The binder covered a patch of the copper chaperone CopZ from Sporomusa where a helix meets neighbouring loops and strands, a surface that mixes exposed hydrophobic side chains with charged ones. The binder was an antibody Fv, with heavy-chain (HC) and light-chain (LC) variable domains. All structures here were modelled, and every effect on binding came from computation rather than experiment.

The target sequence: MGPRYMIDNSKINFTLTVEGMTCEHCKNTVESKIIALYGVDSAVADLATKTLKVDFDPNCITLRDIMAAISEEGYSADL

The starting Fv: VH: EVQLVESGGGLVKPGGSLRLSCAASGYSIDDYAIHWVRQAPGKGLEWIGYIYQGAGTTHYNEKFKTRFTISVDKAKNSAYLQMNSLRAEDTAVYYCTRRESRIPAFAYWGQGTLVTVSS VL: DIQMTQSPSSLSASVGDRVTITCRASEDIYNLAAWYQQKPGKVPKLLIYDANKLQTGVPSRFSGTGSGTDYTLTISSLQPEDVATYFCQQAVERPLTFGQGTKLEIK

The two are predicted to dock like this:
């Protein structure tokens, strides 16, 4: 185990409501876009709740950057 | 124990340059972003920018981007703030800071180093 | 850029008083608010992160609340050692920005 693993056990995560995410294709598009961002550890969408759970490293990326990426795909995100 | 120690502050004339150092100990500087924040005497806090060497990312407050450069020397486990074209309004205590884990707030602060820009 | 505006700029209170300091963001910051204490001649110290989470080692008389654009730091019973300037900060976007500070004194 490296020093990073032993020092940093905390994660920053958010559950966003993603308006307009109504189908499997929409879900896959949002997940693929967000997981590709540098600093995102995971992005899991749920169509039943219209949510996206995102874990990310705030040293690399901000919540604003993630929300902007969702907006670029034509959806809107909110907490 | 995580520690940050700033140095290199002092008196400089307007238009001059100064390089500040931030010596990190208790961790590898590659593993976390190092931020620079300044505080003019009797004033509030102003974010300058950060470098995250391990991730290859650097971001600046646009206010400083043309005059200030942040860098890292991994061999010395240190970060630097190069300040050019200094003005009187750059007079401040300069801090290096770091977040704890992934908490988006500054948990570790150095003691600060005073820069005075005066004729 | 997100502007953070604190209120009041200064206040005096008695030991044992409940003290409230507010911070308003120019736009939604999604509870990504932090609060710092800076005692005279000292460096800033983190008190609260994520609007309402207490940093390790911070006395439980400190608490945070808020949502959207409005955030509050509360000291439930003021102690003599709480004389300081307090700053809020947003962490939702770059540049990271701080409130202008609130100076707290004992009457």
């Amino acid at each position: 185990m490296g020093p990073r693993y032993m020092i940093d056990n905390s994660k920053i995560n958010f559950t966003l409501t993603v308006e307009g995410m109504t189908c499997e294709h929409c879900k896959n598009t949002v997940e693929s876009k967000i997981i590709a961002l540098y600093g995102v550890d995971s992005a899991v969408a749920d169509l039943a709740t219209k949510t996206l759970k995102v874990d990310f490293d705030p040293n690399c990326i901000t919540l604003r950057d993630i929300m902007a990426a969702i907006s670029e795909e034509g959806y809107s995100a909110d907490l | 124990e995580v520690q940050l120690v700033e140095s290199g502050g002092g008196l400089v004339k307007p238009g001059g340059s100064l390089r500040l150092s931030c010596a990190a100990s208790g961790y590898s500087i590659d593993d976390y972003a190092i931020h620079w924040v300044r505080q003019a005497p009797g004033k509030g806090l102003e974010w300058i920018g950060y470098i995250y060497q391990g991730a290859g990312t650097t971001h600046y407050n646009e206010k400083f981007k043309t005059r200030f450069t942040i860098s890292v020397d991994k061999a010395k486990n240190s970060a630097y703030l190069q300040m050019n074209s200094l003005r009187a309004e750059d007079t401040a205590v300069y801090y290096c800071t770091r977040r704890e884990s992934r908490i988006p707030a500054f948990a570790y602060w150095g003691q600060g180093t005073l820069v005075t820009v005066s004729s | 850029d997100i502007q953070m505006t604190q209120s009041p700029s200064s206040l005096s209170a008695s030991v044992g008083d409940r003290v409230t300091i507010t911070c308003r963001a120019s736009e939604d910051i999604y509870n990504l608010a932090a609060w710092y204490q800076q005692k005279p001649g000292k460096v800033p110290k983190l008190l609260i992160y994520d609007a309402n989470k207490l940093q390790t080692g911070v006395p439980s008389r400190f608490s945070g609340t808020g949502s959207g654009t409005d955030y509050t730091l509360t000291i439930s019973s003021l102690q003599p050692e709480d004389v300081a300037t307090y700053f809020c900060q947003q962490a939702v976007e770059r540049p990271l920005t701080f409130g202008q500070g609130t100076k707290l004194e004992i009457k």

Numbering runs sequentially along each chain, not by an antibody scheme, and residues without an HC or LC label belong to CopZ. Each variant was built from and compared with the parent, the best design up to that point.

In the starting model, the HC lay over the target's loops. HC Tyr52 rested on Asn59 and Cys60, HC Ala55 on Tyr38 and HC Pro104 on Ile12, while HC Arg99 hydrogen-bonded to the backbone of Pro58. The LC covered the helix, with LC Tyr30, Leu32 and Val92 gathered around Leu63. Beside them, LC Glu27 and Glu93 formed salt bridges with Arg64, and LC Arg94 formed one with Asp65.

The first variant combined HC Arg102 to Asp with LC Arg94 to Lys and was predicted to destabilize the complex severely. HC Arg102, in CDR-H3, had lain against Lys11, Asp57 and Pro58 and paired with Asp41, so aspartate may have brought repulsion to an acidic neighbourhood. Lysine kept the positive charge that LC Arg94, in CDR-L3, had offered Asp65, though with less reach. The variant could not be placed reliably on the target, and neither substitution could be singled out.

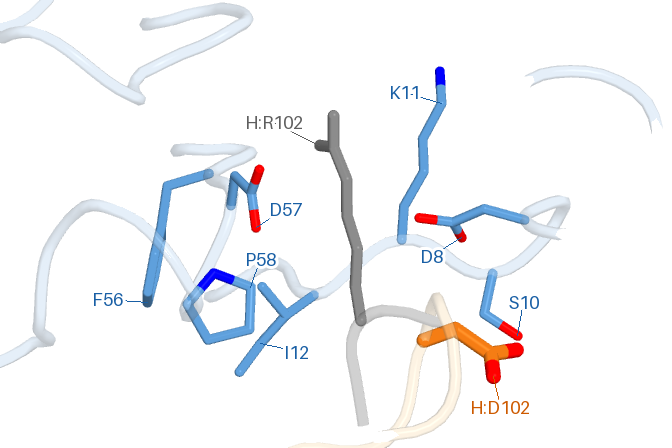
HC Arg102 to Asp, laid onto the parent's pose near Lys11, Asp57 and Pro58, with the old side chain gray, the new one orange and target residues blue. The close-ups each come from a single predicted structure, whose polar contacts are dashed; only those that persist from model to model count as bonds in the text.

LC Val92 to Phe, in CDR-L3, was predicted to boost binding. Valine had touched Leu63 and made a backbone-to-backbone hydrogen bond with Arg64. Phenylalanine kept both and extended over Arg64 and Met67. The ring probably buried hydrophobic helix surface that valine was too short to reach. Although HC Arg102 lost touch with Lys11, this variant became the parent.

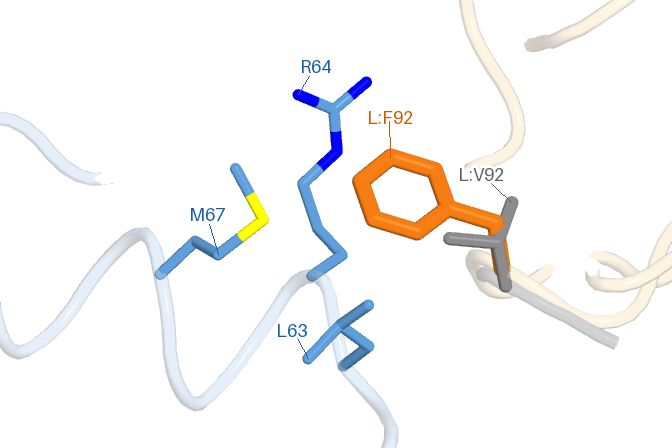
LC Val92 to Phe beside Leu63, Arg64 and Met67.

Changing LC Arg94 to Tyr was predicted to diminish binding sharply. Tyrosine still leaned on Thr62, but a neutral ring could not replace the salt bridge to Asp65. New contacts from HC Arg99 to Pro58 and HC Arg102 to Lys11 did not compensate, which suggested that the charge at LC 94 mattered.

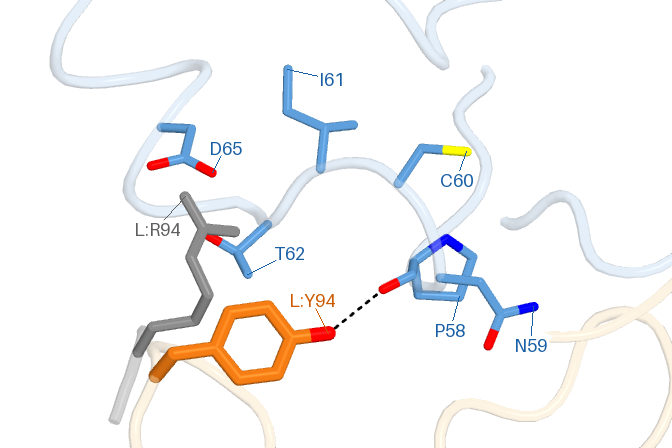
LC Arg94 to Tyr near Thr62 and Asp65.

Together, HC Arg102 to Ala and LC Glu93 to Tyr were predicted to destabilize the complex greatly. In this parent, HC Arg102 had paired with Asp41 and Asp57, and LC Glu93, in CDR-L3, with Arg64. Each substitution removed a charge that complemented the target, so either could have been costly. No dependable binding arrangement emerged to show the new contacts.

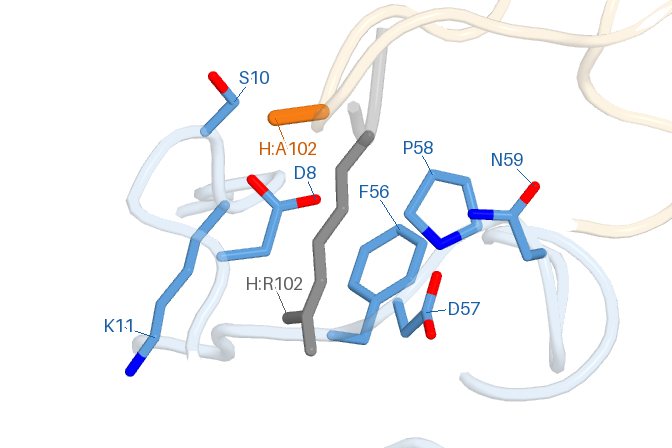
HC Arg102 to Ala, laid onto the parent's pose near Ser10, Asp57 and Pro58.

A variant carrying HC Tyr32 to Phe and HC Pro104 to Thr was predicted to stabilize the complex. HC 32, in CDR-H1, had no consistent target contact with either ring, and HC 104, in CDR-H3, touched Ile12 before and after. The differences lay elsewhere: HC Ala33 gained a backbone hydrogen bond to Asn59, HC Arg99 settled against Pro58, and LC Tyr30 reached Asp78. HC Arg102 gave up its salt bridge to Asp41 and its packing against Asp57 and Pro58. Removing proline's backbone constraint may have let the loop resettle, but the effect of the lost tyrosine hydroxyl could not be separated from this. Both substitutions were carried forward.

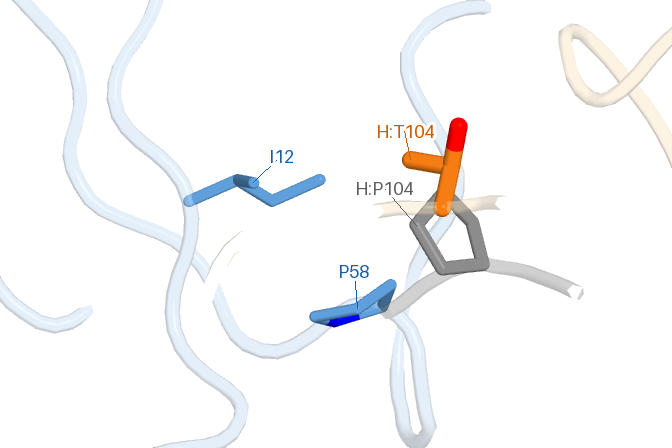
HC Pro104 to Thr beside Ile12 and Pro58.

Pairing HC Tyr52 to Leu with LC Asn31 to Asp was predicted to diminish binding greatly. The tyrosine, in CDR-H2, had covered Asn59 and Cys60, whereas leucine reached only Asn59, and the hydrogen bond from HC Ala33 disappeared. A branched side chain may have fitted this loop less well than a flat ring. LC 31, in CDR-L1, still touched Leu79, but its new negative charge near Asp78 could also have contributed.

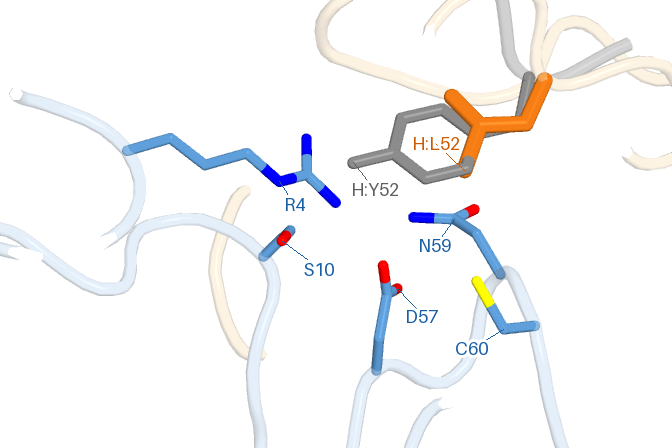
HC Tyr52 to Leu near Asn59 and Cys60.

HC Tyr52 to Phe, together with HC Ile103 to Met, was predicted to boost binding. Phenylalanine preserved the contacts with Asn59 and Cys60, so these did not require the hydroxyl. In CDR-H3, isoleucine had only grazed Ile12, and methionine brushed Ile12 and Pro58. Meanwhile, HC Asp31 gained a backbone hydrogen bond to Asn59, and HC Arg99 packed against Ser10 and hydrogen-bonded to its backbone. The benefit may have come from this closer seating of the HC, and it belonged to the pair. Both substitutions entered the parent.

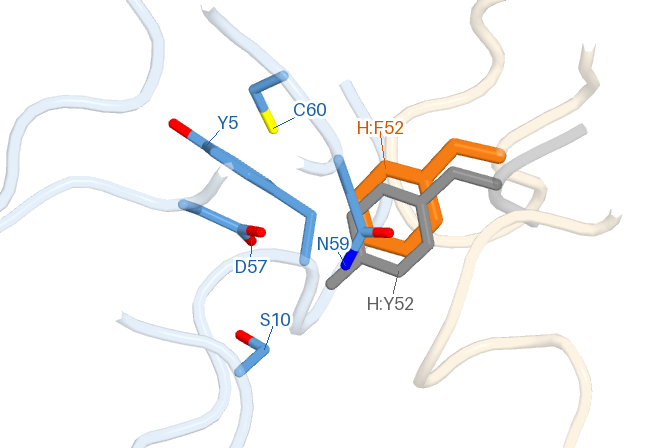
HC Tyr52 to Phe beside Asn59 and Cys60.

HC Ala33 to Arg with LC Leu32 to Trp was predicted to destabilize the complex severely. The alanine, in CDR-H1, had sat against Asn59 and bonded to it through the backbone, while the leucine, in CDR-L1, had nestled against Phe14 and Leu63. Both replacements were much larger, so crowding at either site was plausible, although the modelled placement was too uncertain to show it.

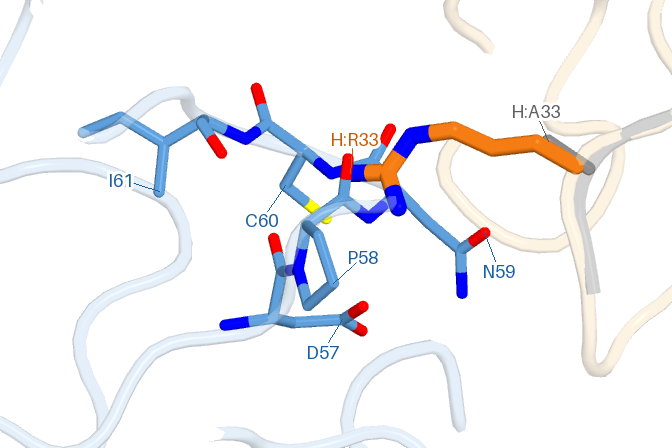
HC Ala33 to Arg, laid onto the parent's pose near Pro58, Asn59 and Cys60.

A large loss of binding was predicted for HC Ala33 to Glu combined with LC Asn31 to Ile. Glutamate still touched Asn59 but lacked alanine's backbone hydrogen bond, while isoleucine met Leu79 as asparagine had. HC Phe32 gained contact with Asn9, but HC Asp31 lost its bond to Asn59, HC Ala55 left Tyr38, and LC Arg94 lost its salt bridge. Such scattered losses suggested that the pair disturbed the seating of both chains.

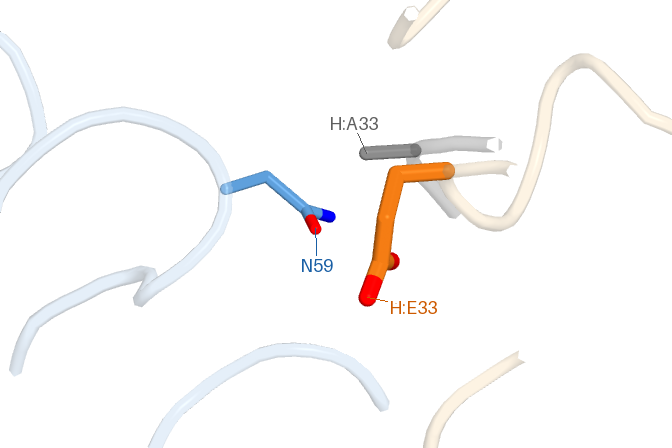
HC Ala33 to Glu beside Asn59.

Returning HC Phe32 to Tyr while changing LC Phe92 to Leu was predicted to diminish binding sharply. Either ring at HC 32 only skimmed Asn59. Leucine retained the contacts with Leu63 and Arg64, including the backbone hydrogen bond, but like the original valine it missed Met67. The binder also shifted: HC Arg99 traded Ser10 for the Pro58 backbone, and HC Asp31 lost its bond to Asn59. This fitted the idea that reaching Met67 helped, though the restored hydroxyl might have shared the blame.

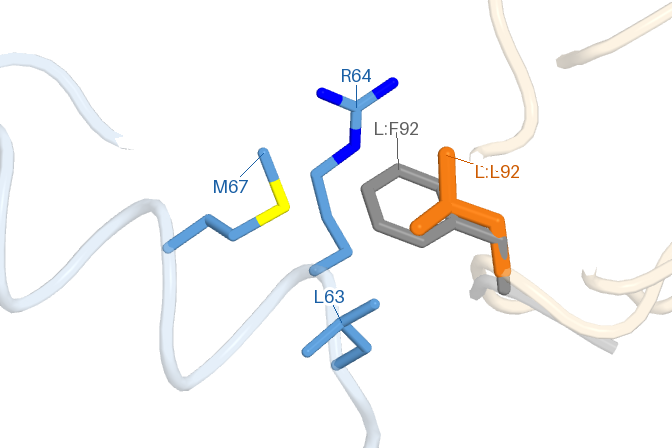
LC Phe92 to Leu near Leu63, Arg64 and Met67.

HC Ala55 to Gly with LC Asn31 to Ile was predicted to leave binding about unchanged, and the parent was kept. In CDR-H2, glycine exchanged alanine's packing on Tyr38 for a backbone hydrogen bond to it. Isoleucine added Phe14 to the existing Leu79 contact, while HC Asp31 lost its bond to Asn59. Since isoleucine was tolerated here, HC Glu33 became the likelier cause of the earlier loss.

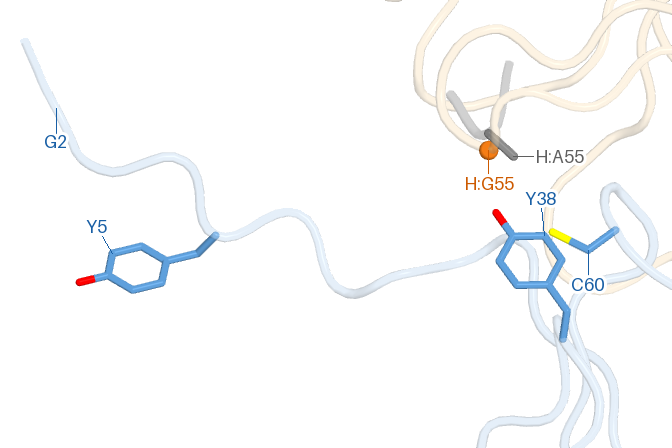
HC Ala55 to Gly, from the paired variant, near Tyr38 and Cys60.

On its own, HC Ala55 to Gly was also predicted to make little difference, and it was not retained. Glycine again hydrogen-bonded to Tyr38, and HC Thr57 moved against that ring. These gains apparently balanced the loss of the methyl contact, the HC Asp31 bond and the packing of HC Arg99 on Ser10. By comparison, LC Ile31 seemed to have added little.

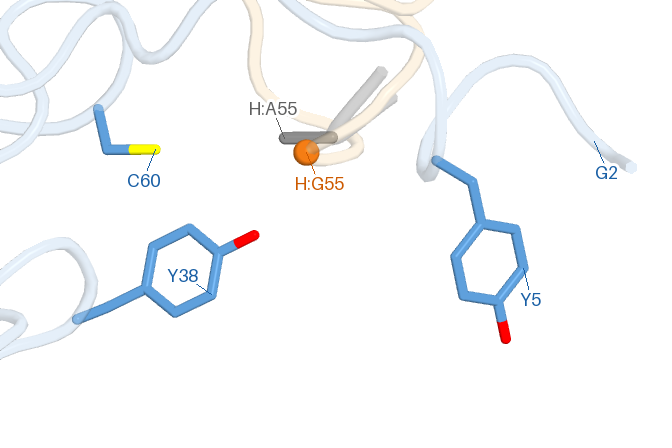
HC Ala55 to Gly alone, near Tyr38 and Cys60.

LC Arg94 to Tyr, now made in the current parent, was predicted to destabilize the complex, though less drastically than before. Again the Thr62 contact survived and the Asp65 salt bridge did not. HC Asp31 and Tyr50 lost hydrogen bonds to Asn59, and HC Arg99 switched its bond from Ser10 to Pro58. A penalty in two backgrounds strengthened the case for the charge pair.

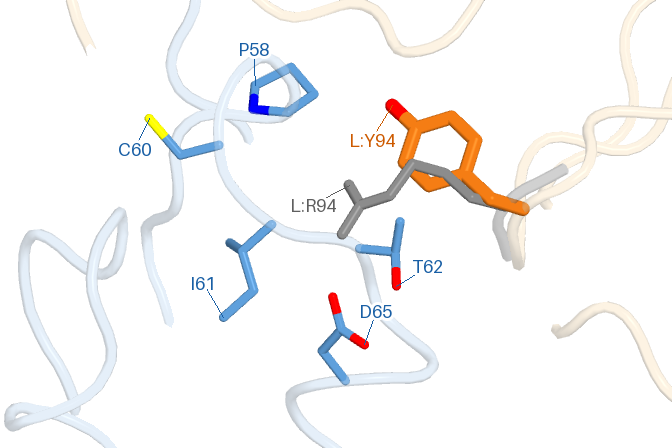
LC Arg94 to Tyr in the updated parent, near Thr62 and Asp65.

In CDR-L1, LC Tyr30 to Trp plus LC Asn31 to Leu was predicted to diminish binding greatly. Tryptophan covered Met67, Asp78 and Leu79, as tyrosine had, whereas leucine lost the Leu79 contact. HC Asp31 and Arg99 also loosened their hold on Asn59 and Ser10. An unfavourable approach between LC Asp28 and Asp78 disappeared, yet this did not rescue the variant. The contacts did not fully explain so large a drop.

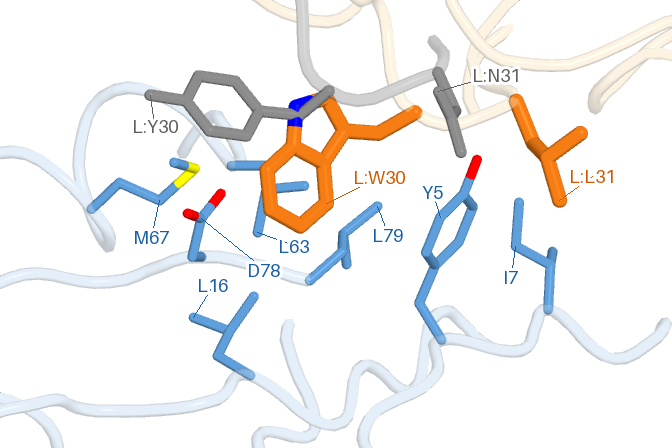
LC Tyr30 to Trp and LC Asn31 to Leu near Met67, Asp78 and Leu79.

HC Ala55 to Tyr was predicted to destabilize the complex strongly. The ring touched Cys60 as well as Tyr38, but HC Asp31 and Ala33 lost their hydrogen bonds to Asn59, and HC Arg99 swapped its Ser10 bond for one to Pro58. Since alanine and glycine both fitted, the bulky ring probably pried the HC out of position. Touching more of the target did not mean fitting it better.

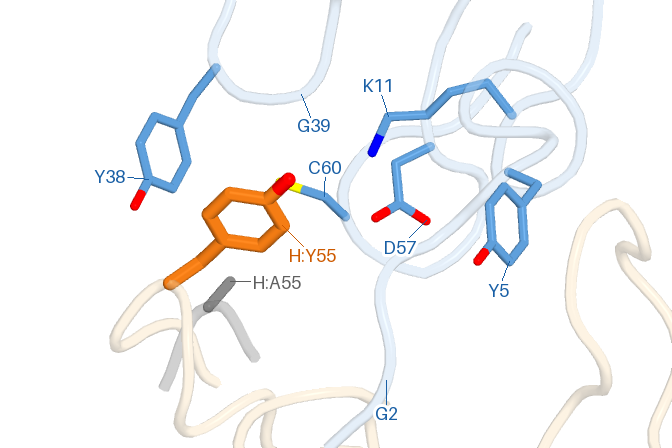
HC Ala55 to Tyr near Tyr38 and Cys60.

Combining HC Thr104 to Tyr with LC Glu93 to Thr was predicted to diminish binding severely. Threonine at HC 104 had by now come to rest on Pro58, and tyrosine reached Ile12 as well. LC Thr93 still touched Arg64 but could not form a salt bridge. That loss was a plausible cause, though crowding by the tyrosine could not be excluded.

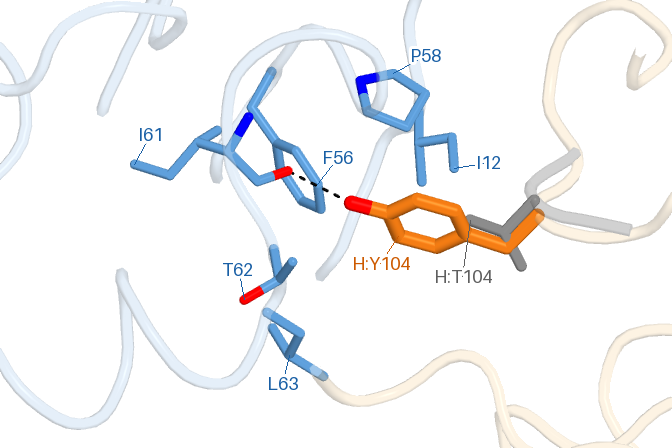
HC Thr104 to Tyr near Ile12 and Pro58.

The best design overall therefore carried HC Tyr32 to Phe, Tyr52 to Phe, Ile103 to Met and Pro104 to Thr, along with LC Val92 to Phe. It was predicted to bind far better than the starting Fv, with a confidently modelled interface.

Its sequence: VH: EVQLVESGGGLVKPGGSLRLSCAASGYSIDDFAIHWVRQAPGKGLEWIGYIFQGAGTTHYNEKFKTRFTISVDKAKNSAYLQMNSLRAEDTAVYYCTRRESRMTAFAYWGQGTLVTVSS VL: DIQMTQSPSSLSASVGDRVTITCRASEDIYNLAAWYQQKPGKVPKLLIYDANKLQTGVPSRFSGTGSGTDYTLTISSLQPEDVATYFCQQAFERPLTFGQGTKLEIK

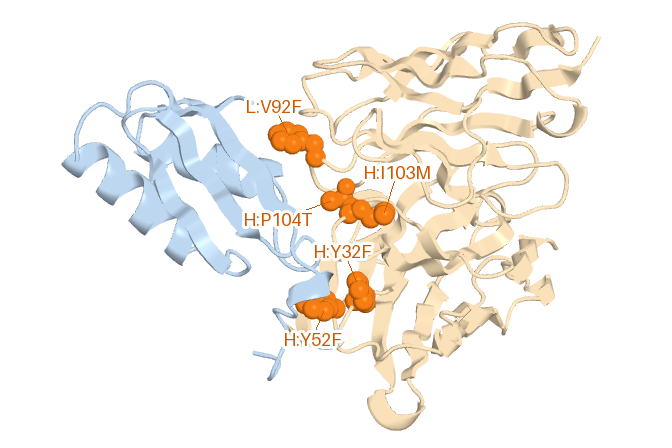
The final complex, with the target pale blue, the binder pale orange and side chains that differ from the start as orange spheres.

On the helix, the predictions favored hydrophobic cover flanked by complementary charges. Phenylalanine at LC 92, spanning Leu63, Arg64 and Met67, was the one benefit traced to a single substitution, and LC Tyr30 and Leu32 extended that cover to Leu79 and Phe14. Arginine at LC 94 suited Asp65. Glutamates at LC 27 and 93 paired with Arg64, although LC 93 was only ever changed alongside another position.

Around Asn59, the predictions favored a close fit with hydrogen bonds: alanine at HC 33, an aromatic ring at HC 52, and alanine or glycine at HC 55. HC Tyr50 and Arg99 also bonded to Asn59, with the arginine reaching Ser10 and Asp57, while HC Ser101 and Arg102 held the Asn9 backbone. The changes to avoid were bulk at HC 55, loss of the charge at LC 94 and, on the weaker evidence of paired substitutions, long charged side chains at HC 33 or removal of HC Arg102 or LC Glu93.